A tryptophan sits at one end of the binding site on the target, a bacterial DUF3368 domain-containing protein. From there, a mostly helical surface runs past small and aliphatic residues to a region rich in lysine and arginine. The binder is an 89-residue minibinder with three helices.

Target sequence: MWVINASPLILLGKLGRNDLLESLARQVIVPQAVFQEVAAGASGDAAMKEALNWASPRVQDDILIPPSILGWDLGAGESQVLAHCLAGGHRAVLDDGEARAAAKVHSVPLVGSLGVILRARKAGLIPAARPLVERLIECGSYLSADLVRKALHKVGE

Starting binder: MRRRSARRELAERIEEYLRLLLNAIENNSFDDDDFDSAEVSQDLKSFKKILRKFFKRSDDGEMFRRLYRVYRELRRKYRRNRRRRRRRR

A model of the two together, with the target as the first chain:
């Protein structure tokens, strides 16, 4: 299963493409801390409300954060994502560089919002990655031009 | 005291991971077709920030210097590997 953090949930929600998560992952878990974080920021935003509606049936209770994860001093949502992944052997969906580094150091499989789009393209779920990647940047994702060029090249774009 | 023990454990885990990645690059076993590898350059920048955040101002300056040396070697070899691949294309 995949466990999603707030940033990719918001970004993919703004793209209207949470369906890509459903197609790529058999099941997606939203930790309660992540849901609450998105809900706290959602006042008056239709895309955020849609993201919360999609997330609501996928919410699972917060669990104990292992001491090894506490040492990273991450946000509550990020800590819960990693805790759930360690407990259940799941893949983390994370965009923040520090949280991604923690996943890698702790051997948690991971993917970012960009990676979701690229996997979707390679699986034939979308006809092209470039338009969605460009929209991802417009929605506030911090992706360098070099990273975007390399990523699109790997899917023949 | 508790913080110092947790910090040392964190340092050991980070070093282990960076050396694993370094070995993968040296042995040409790095999977360049993995979409996660497209983000390696950004991940290296994140590790630089992490080392500075947690270890630069620690009482154990030798620990920071050791970790940063491994990080610099990894960055240098990763960049060299990328340049060789670009020349082949």
């Amino acid at each position: 299963m995949w466990v999603i953090n707030a940033s990719p949930l918001i970004l993919l929600g703004k793209l209207g493409r949470n369906d890509l998560l459903e197609s790529l992952a058999r099941q997606v878990i939203v930790p309660q801390a992540v849901f609450q974080e998105v809900a706290a920021g959602a006042s008056g935003d239709a895309a955020m409300k849609e993201a919360l509606n999609w997330a609501s049936p996928r919410v699972q209770d917060d669990i104990l954060i292992p001491p090894s994860i506490l040492g990273w001093d991450l946000g509550a949502g990020e800590s819960q994502v990693l805790a759930h992944c360690l407990a259940g052997g799941h893949r983390a969906v994370l965009d923040d560089g520090e949280a991604r580094a923690a996943a890698k150091v702790h051997s948690v499989p991971l993917v970012g919002s960009l990676g979701v789009i690229l996997r979707a393209r390679k699986a034939g779920l979308i006809p092209a990655a470039r338009p969605l990647v460009e929209r991802l940047i417009e929605c506030g994702s911090y992706l360098s031009a070099d990273l975007v060029r390399k990523a699109l090249h790997k899917v023949g774009e | 005291m508790r913080r110092r023990s947790a910090r040392r454990e964190l340092a050991e885990r980070i070093e282990e991971y960076l050396r694993l990645l370094l070995n993968a690059i040296e042995n040409n076993s790095f999977d360049d077709d993995d979409f996660d590898s497209a983000e390696v350059s950004q991940d290296l920048k994140s590790f630089k920030k992490i080392l500075r955040k947690f270890f630069k101002r620690s009482d154990d300056g030798e620990m920071f210097r050791r970790l940063y040396r491994v990080y610099r070697e990894l960055r240098r070899k990763y960049r060299r590997n990328r340049r060789r691949r670009r020349r082949r294309r």

All structures and outcomes here are computed predictions, unverified by measurement. At the start, the binder's first and second helices flank the target's Trp72 and Val105, while the loop between them sets binder Phe35 against the target's Leu118 and Val155. Each trial changes the running best, initially the starting binder.

## Trial 1: positions 34, 53 and 86

The binder with glutamate in place of Asp34, arginine in place of Lys53 and lysine in place of Arg86 should bind about as avidly as the running best. On the second helix, Arg53 keeps the salt bridge to target Glu98 and adds a hydrogen bond to the backbone of target Trp72. Position 86, on the third helix, leaves the like charges of target Arg149 and Lys150. However, the pose shifts, Glu34 finds no steady partner and binder Phe35 loses some packing, so gains and losses may cancel. The changes are dropped.

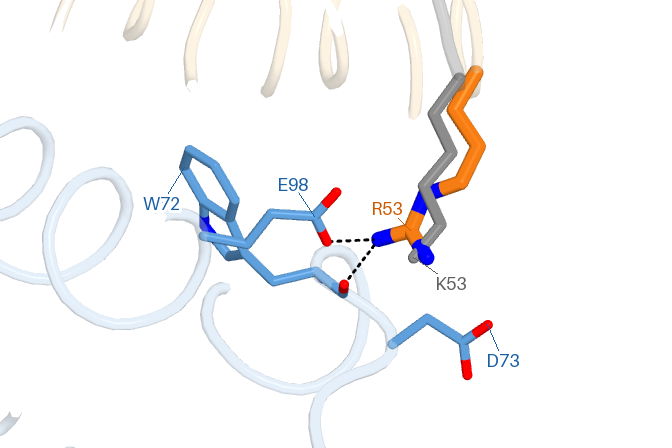
Arginine in place of Lys53 near target Trp72, Asp73 and Glu98, with the old side chain gray, the new one orange and target residues blue. The close-ups each come from a single predicted structure, whose polar contacts are dashed; the description keeps to bonds found in a majority of the models.

## Trial 2: position 17

With glycine in place of Tyr17, predicted binding deteriorates sharply versus the running best. The tyrosine extends from the first helix to lie against target Lys104 and Val105, and without it the model cannot place the binder reliably. Glycine removes that packing surface and probably loosens the helix too. Tyr17 stays.

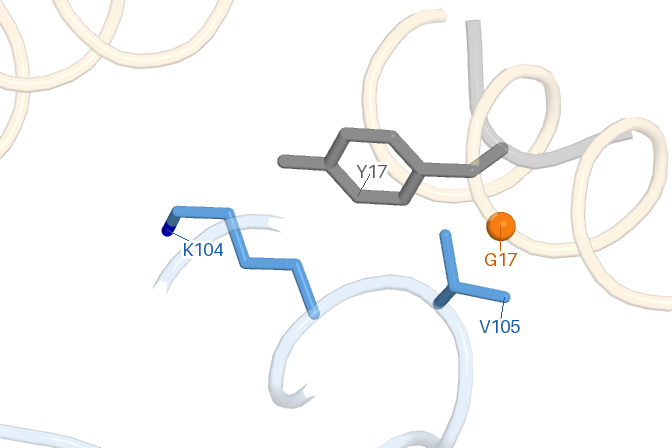
Glycine in place of Tyr17, beside target Lys104 and Val105.

## Trial 3: position 37

Tyrosine in place of Ser37 is likely an improvement. The serine, on the second helix, only grazes target Lys154, and the tyrosine has no lasting target contact. The pose shifts, and binder Phe35 and Glu39 give up some packing, so the contacts do not explain the gain. This variant becomes the running best.

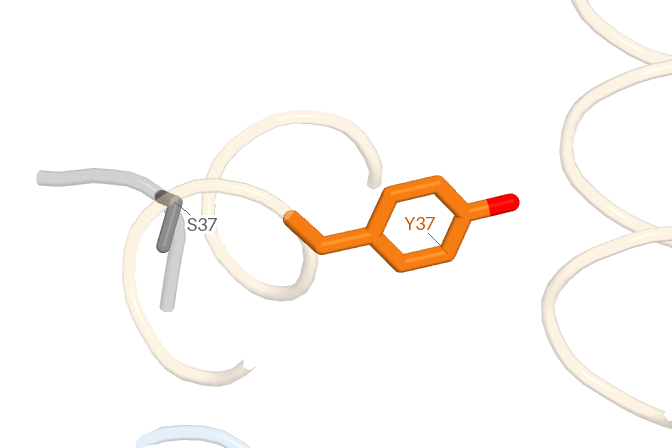
Tyrosine in place of Ser37, with the old binder laid onto the new pose and no target residue close enough to draw.

## Trial 4: positions 34, 50 and 57

Given serine in place of Asp34, valine in place of Ile50 and lysine in place of Arg57, the binder is expected to bind much as before. On the second helix, Ile50 touches both target Trp72 and Glu98, whereas the shorter valine reaches only Trp72. In the following loop, Lys57 gains a salt bridge to target Asp73, which may compensate. Position 34 loses only a glancing contact. The running best stands.

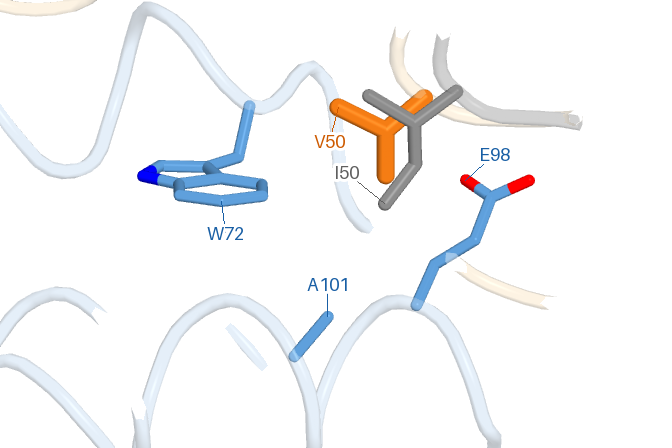
Valine in place of Ile50, with target Trp72, Glu98 and Ala101.

## Trial 5: positions 14, 35 and 89

The variant with glutamate in place of Ile14, tyrosine in place of Phe35 and lysine in place of Arg89 is predicted to engage the target far less strongly than the running best. No dependable pose emerges. Ile14, on the first helix, normally rests against target Trp72, and Phe35 against target Leu118, Leu147, Ala151 and Lys154. A charge at the first spot or a hydroxyl at the second could be costly to bury, though neither is tested alone. Terminal position 89 stays positive. None is kept.

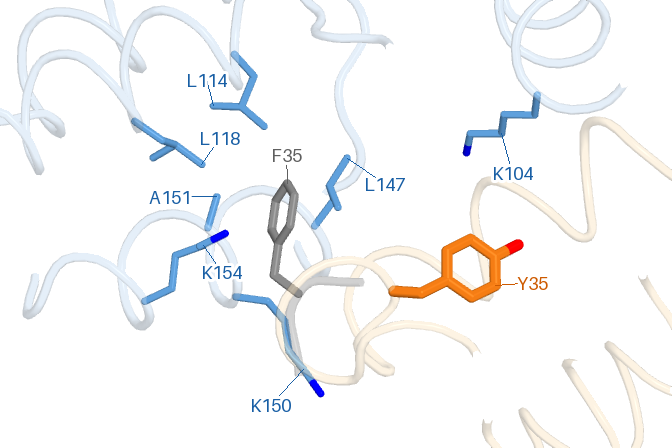
Tyrosine in place of Phe35, laid onto the earlier design's pose among target Lys104, Leu114, Leu118, Leu147, Lys150, Ala151 and Lys154.

## Trial 6: positions 13, 34 and 43

With asparagine in place of Arg13, glutamate in place of Asp34 and glutamate in place of Asp43, the binder should bind less avidly than the running best. Arg13, on the first helix, lies against target His106 and hydrogen bonds to it, while the shorter asparagine just brushes it. Glu43 preserves the second helix's salt bridge to target Lys104, and position 34 has little to lose. That makes Arg13 the likeliest source of the loss, although binder Phe54 also slips off target Asp73. The changes are discarded.

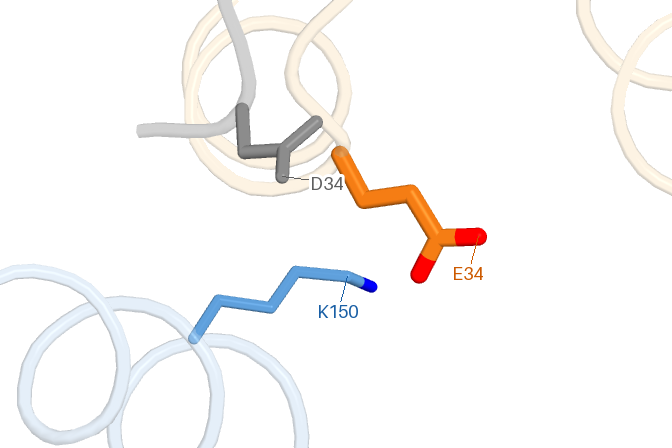
Glutamate in place of Asp34, near target Lys150.

## Trial 7: positions 10, 13 and 78

With threonine in place of Leu10, glycine in place of Arg13 and tryptophan in place of Tyr78, modelled binding deteriorates versus the running best. On the first helix, Thr10 still touches target Trp72 and adds a hydrogen bond to the backbone of target Ser68, but Gly13 abandons target His106. Binder Phe54 also leaves target Trp72 and Asp73. Neither ring at position 78, on the third helix, holds a target contact, so the cost probably lies around the tryptophan and histidine of the target. Nothing carries forward.

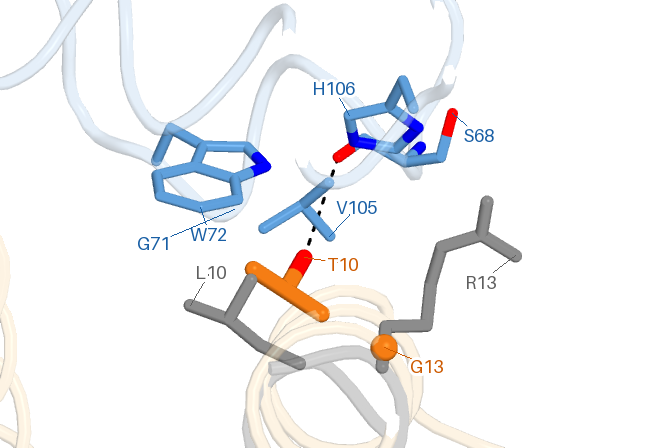
Threonine in place of Leu10 and glycine in place of Arg13, with target Ser68, Gly71, Trp72, Val105 and His106.

## Trial 8: position 6

Leucine in place of Ala6 is likely a wash. The longer side chain, early in the first helix, reaches target Pro67, where alanine has no steady contact. This patch at the rim of the site apparently adds little, and Ala6 remains.

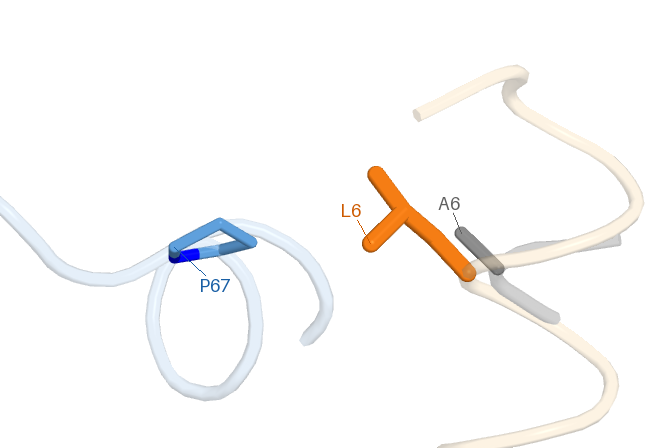
Leucine in place of Ala6, next to target Pro67.

## Trial 9: positions 32, 42 and 50

Carrying glutamate in place of Asp32, asparagine in place of Gln42 and valine in place of Ile50, the binder is predicted to bind about as readily as before. Loop position 32 lets go of target Lys154, but binder Asp33 forms a salt bridge with it instead. On the second helix, Asn42 scarcely reaches target Leu147, which glutamine rests against, and Val50 again misses target Glu98. The acidic loop may be able to swap partners cheaply. The running best is unchanged.

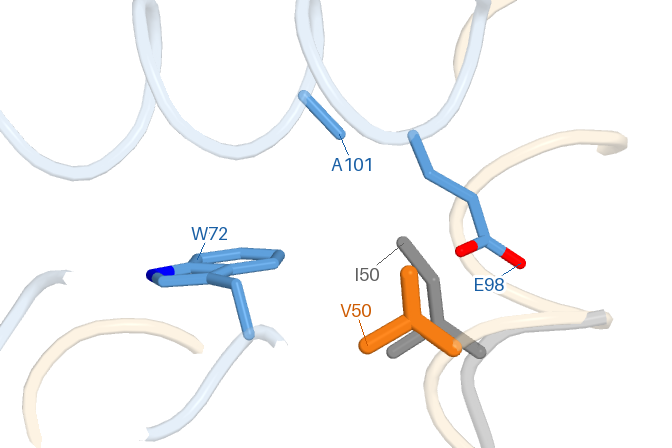
Valine in place of Ile50, shown with target Trp72, Glu98 and Ala101.

## Trial 10: position 50

The variant with only valine in place of Ile50 is expected to engage the target less strongly than the running best. Valine, one carbon smaller, keeps target Trp72 but loses target Glu98, suggesting that isoleucine fills the space between them better. The accompanying changes in trials 4 and 9 may have masked this cost. Ile50 is retained.

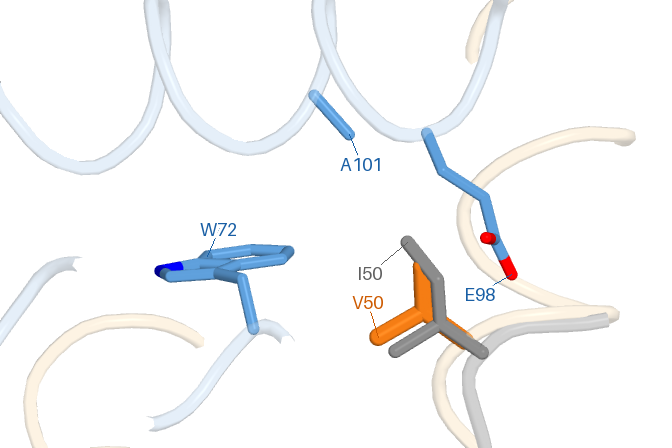
Valine in place of Ile50 as a single change, near target Trp72, Glu98 and Ala101.

## Trial 11: position 17

The binder with leucine in place of Tyr17 should bind far less avidly than the running best. As with glycine, there is no trustworthy pose. Leucine is hydrophobic and suits a helix, so what is missing is probably the reach and flat face of a ring across target Lys104 and Val105. The change is rejected.

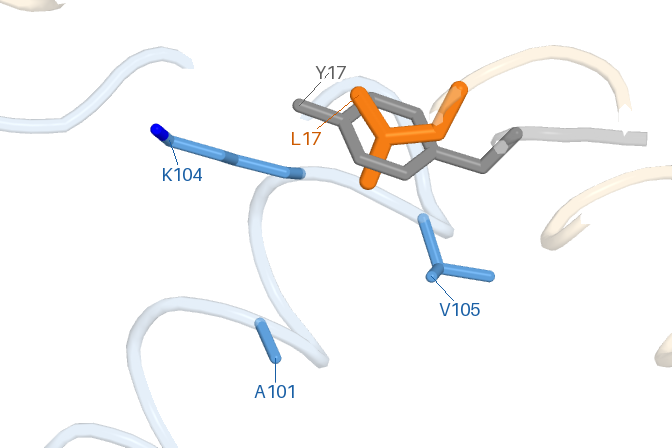
Leucine in place of Tyr17, with target Ala101, Lys104 and Val105.

## Trial 12: positions 42, 47 and 53

With phenylalanine in place of Gln42, threonine in place of Phe47 and asparagine in place of Lys53, predicted binding falls far below the running best. The model finds no convincing arrangement. Along the second helix, Gln42 normally meets target Leu147, Phe47 covers target Ala101 and Val105, and Lys53 pairs with target Glu98. Losing the central ring is a plausible cause, but the lost charge or the added bulk at 42 could contribute. All are dropped.

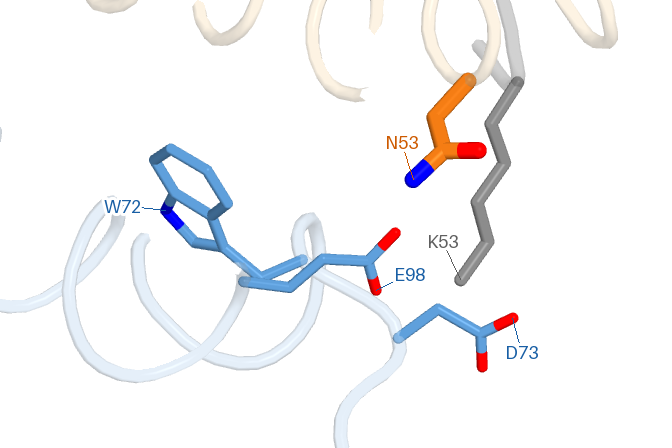
Asparagine in place of Lys53, laid onto the earlier design's pose near target Trp72, Asp73 and Glu98.

## Trial 13: positions 10, 34 and 39

Serine in place of Leu10, histidine in place of Asp34 and glutamine in place of Glu39 are together likely a setback. Ser10 hydrogen bonds to the backbone of target Ser68 but gives up leucine's packing on target Trp72. On the second helix, Gln39 reduces a salt bridge with target Arg100 to a hydrogen bond, while His34 finds no partner. The separate costs cannot be untangled, and the running best stands.

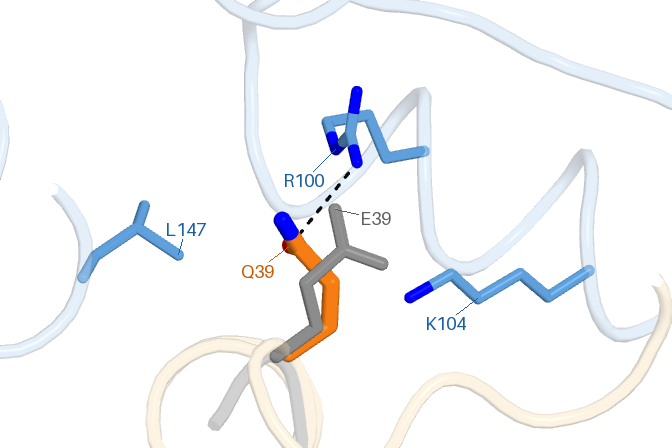
Glutamine in place of Glu39, with target Arg100, Lys104 and Leu147.

## Trial 14: positions 39, 49 and 82

Given phenylalanine in place of Glu39, arginine in place of Lys49 and glutamate in place of Arg82, the binder is now predicted to bind more readily. Phe39 trades the salt bridge for packing against target Arg100 and Leu147, so a charge is evidently not essential there. Glu82 gives the third helix a salt bridge to target Lys150, though it lies near the like charge of target Asp146. Position 49, on the second helix, stays marginal.

The loop also gains contacts: binder Asp33 pairs with target Lys122, Asp34 pairs with target Arg119, and Phe35 reaches target Val155. No single change can take the credit, and all three enter the new running best.

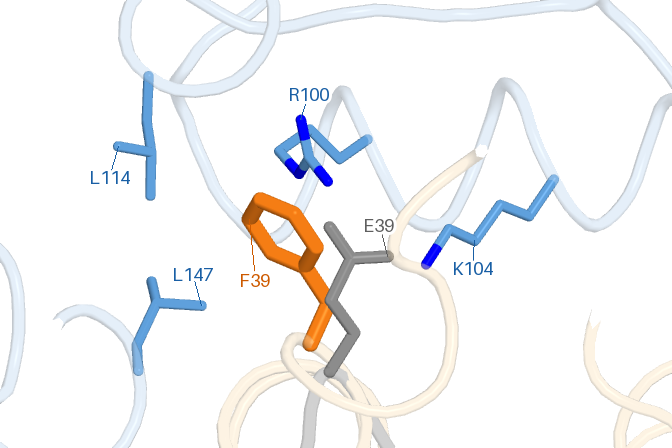
Phenylalanine in place of Glu39, among target Arg100, Lys104, Leu114 and Leu147.

## Trial 15: positions 33, 43 and 54

The variant with proline in place of Asp33, alanine in place of Asp43 and glutamine in place of Phe54 is modelled as engaging the target far less strongly than the running best. Pro33 and Ala43 forfeit salt bridges to target Lys122 and Lys104, respectively. Late in the second helix, Gln54 touches target Gly71 instead of Trp72 and Asp73. The pose shifts and binder Phe35 leaves target Leu118. Weakening both ends and the middle of the interface at once probably explains the large drop. None is kept.

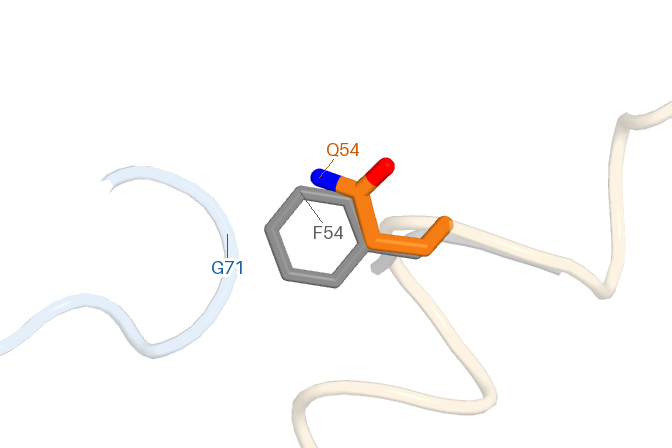
Glutamine in place of Phe54 near target Gly71, with the old binder laid onto the new pose.

## Trial 16: positions 17, 38 and 50

The binder with phenylalanine in place of Tyr17, leucine in place of Ala38 and valine in place of Ile50 should bind about as avidly as the running best. Phe17 keeps the packing on target Lys104 and Val105, suggesting that the ring matters more than the hydroxyl. On the second helix, Leu38 extends alanine's contact with target Lys150 to Leu147 and Ala151. That may offset Val50's loss of target Glu98 and the broken hydrogen bond between binder Tyr78 and target Lys150. The changes are not adopted.

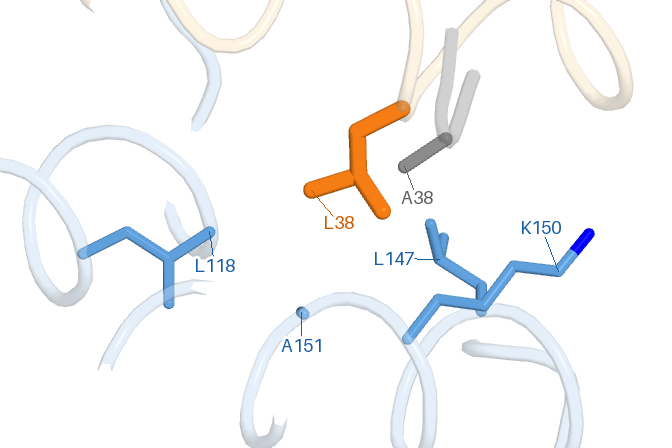
Leucine in place of Ala38, with target Leu118, Leu147, Lys150 and Ala151.

## Trial 17: position 46

With glycine in place of Ser46, computed binding deteriorates versus the running best. The serine fits against target Gly97 from the middle of the second helix, and glycine hardly makes contact. A new salt bridge from binder Asp43 to target Arg100 does not make up the difference, perhaps because glycine leaves a gap and makes the helix more flexible. Ser46 stays.

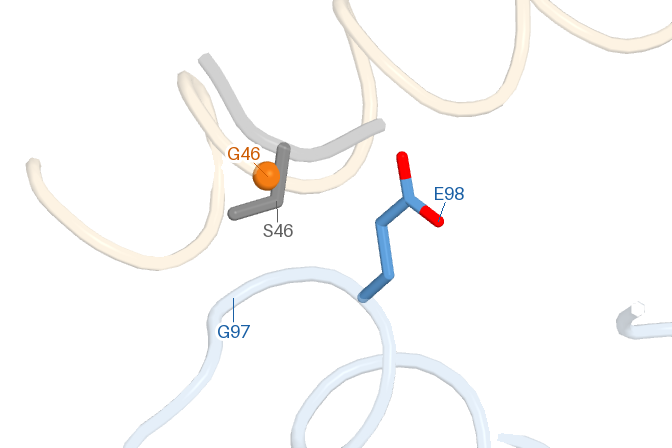
Glycine in place of Ser46, facing target Gly97 and Glu98.

## The final design

The best design overall comes from trial 14. It carries tyrosine in place of Ser37, phenylalanine in place of Glu39, arginine in place of Lys49 and glutamate in place of Arg82. It is predicted to bind far better than the starting binder, with a confidently modelled interface.

Final binder: MRRRSARRELAERIEEYLRLLLNAIENNSFDDDDFDYAFVSQDLKSFKRILRKFFKRSDDGEMFRRLYRVYRELRRKYRRNERRRRRRR

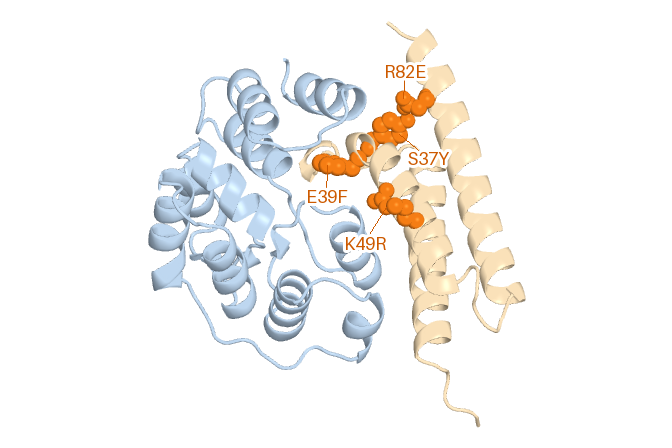
The whole final complex, with the target pale blue, the binder pale orange and the side chains that differ from the start as orange spheres.

## What the target wants

The predictions favor hydrophobic side chains around target Trp72, supplied by binder Leu10, Ile14, Ile50 and Phe54. They favor an aromatic ring at binder position 17, over target Lys104 and Val105, and a small side chain such as serine at 46, opposite target Gly97. These preferences at 17, 46 and 50 rest on single changes. Grouped changes also support keeping binder Phe47 on target Ala101 and Val105, Phe35 on target Leu118, and Arg13 on target His106.

Around this core, the favored design matches charges. Binder acids at 32, 33, 34, 43 and 82 meet target Lys154, Lys122, Arg119, Lys104 and Lys150, respectively, and binder Lys53 meets target Glu98. It also spans target Arg100 and Leu147 with Phe39, and benefits from Tyr37 for reasons the contacts leave open.

The predictions argue against glycine or leucine at 17, glycine at 46 and valine alone at 50. Less directly, they discourage shortening Arg13 or putting polar side chains at the hydrophobic positions, even when a new hydrogen bond results.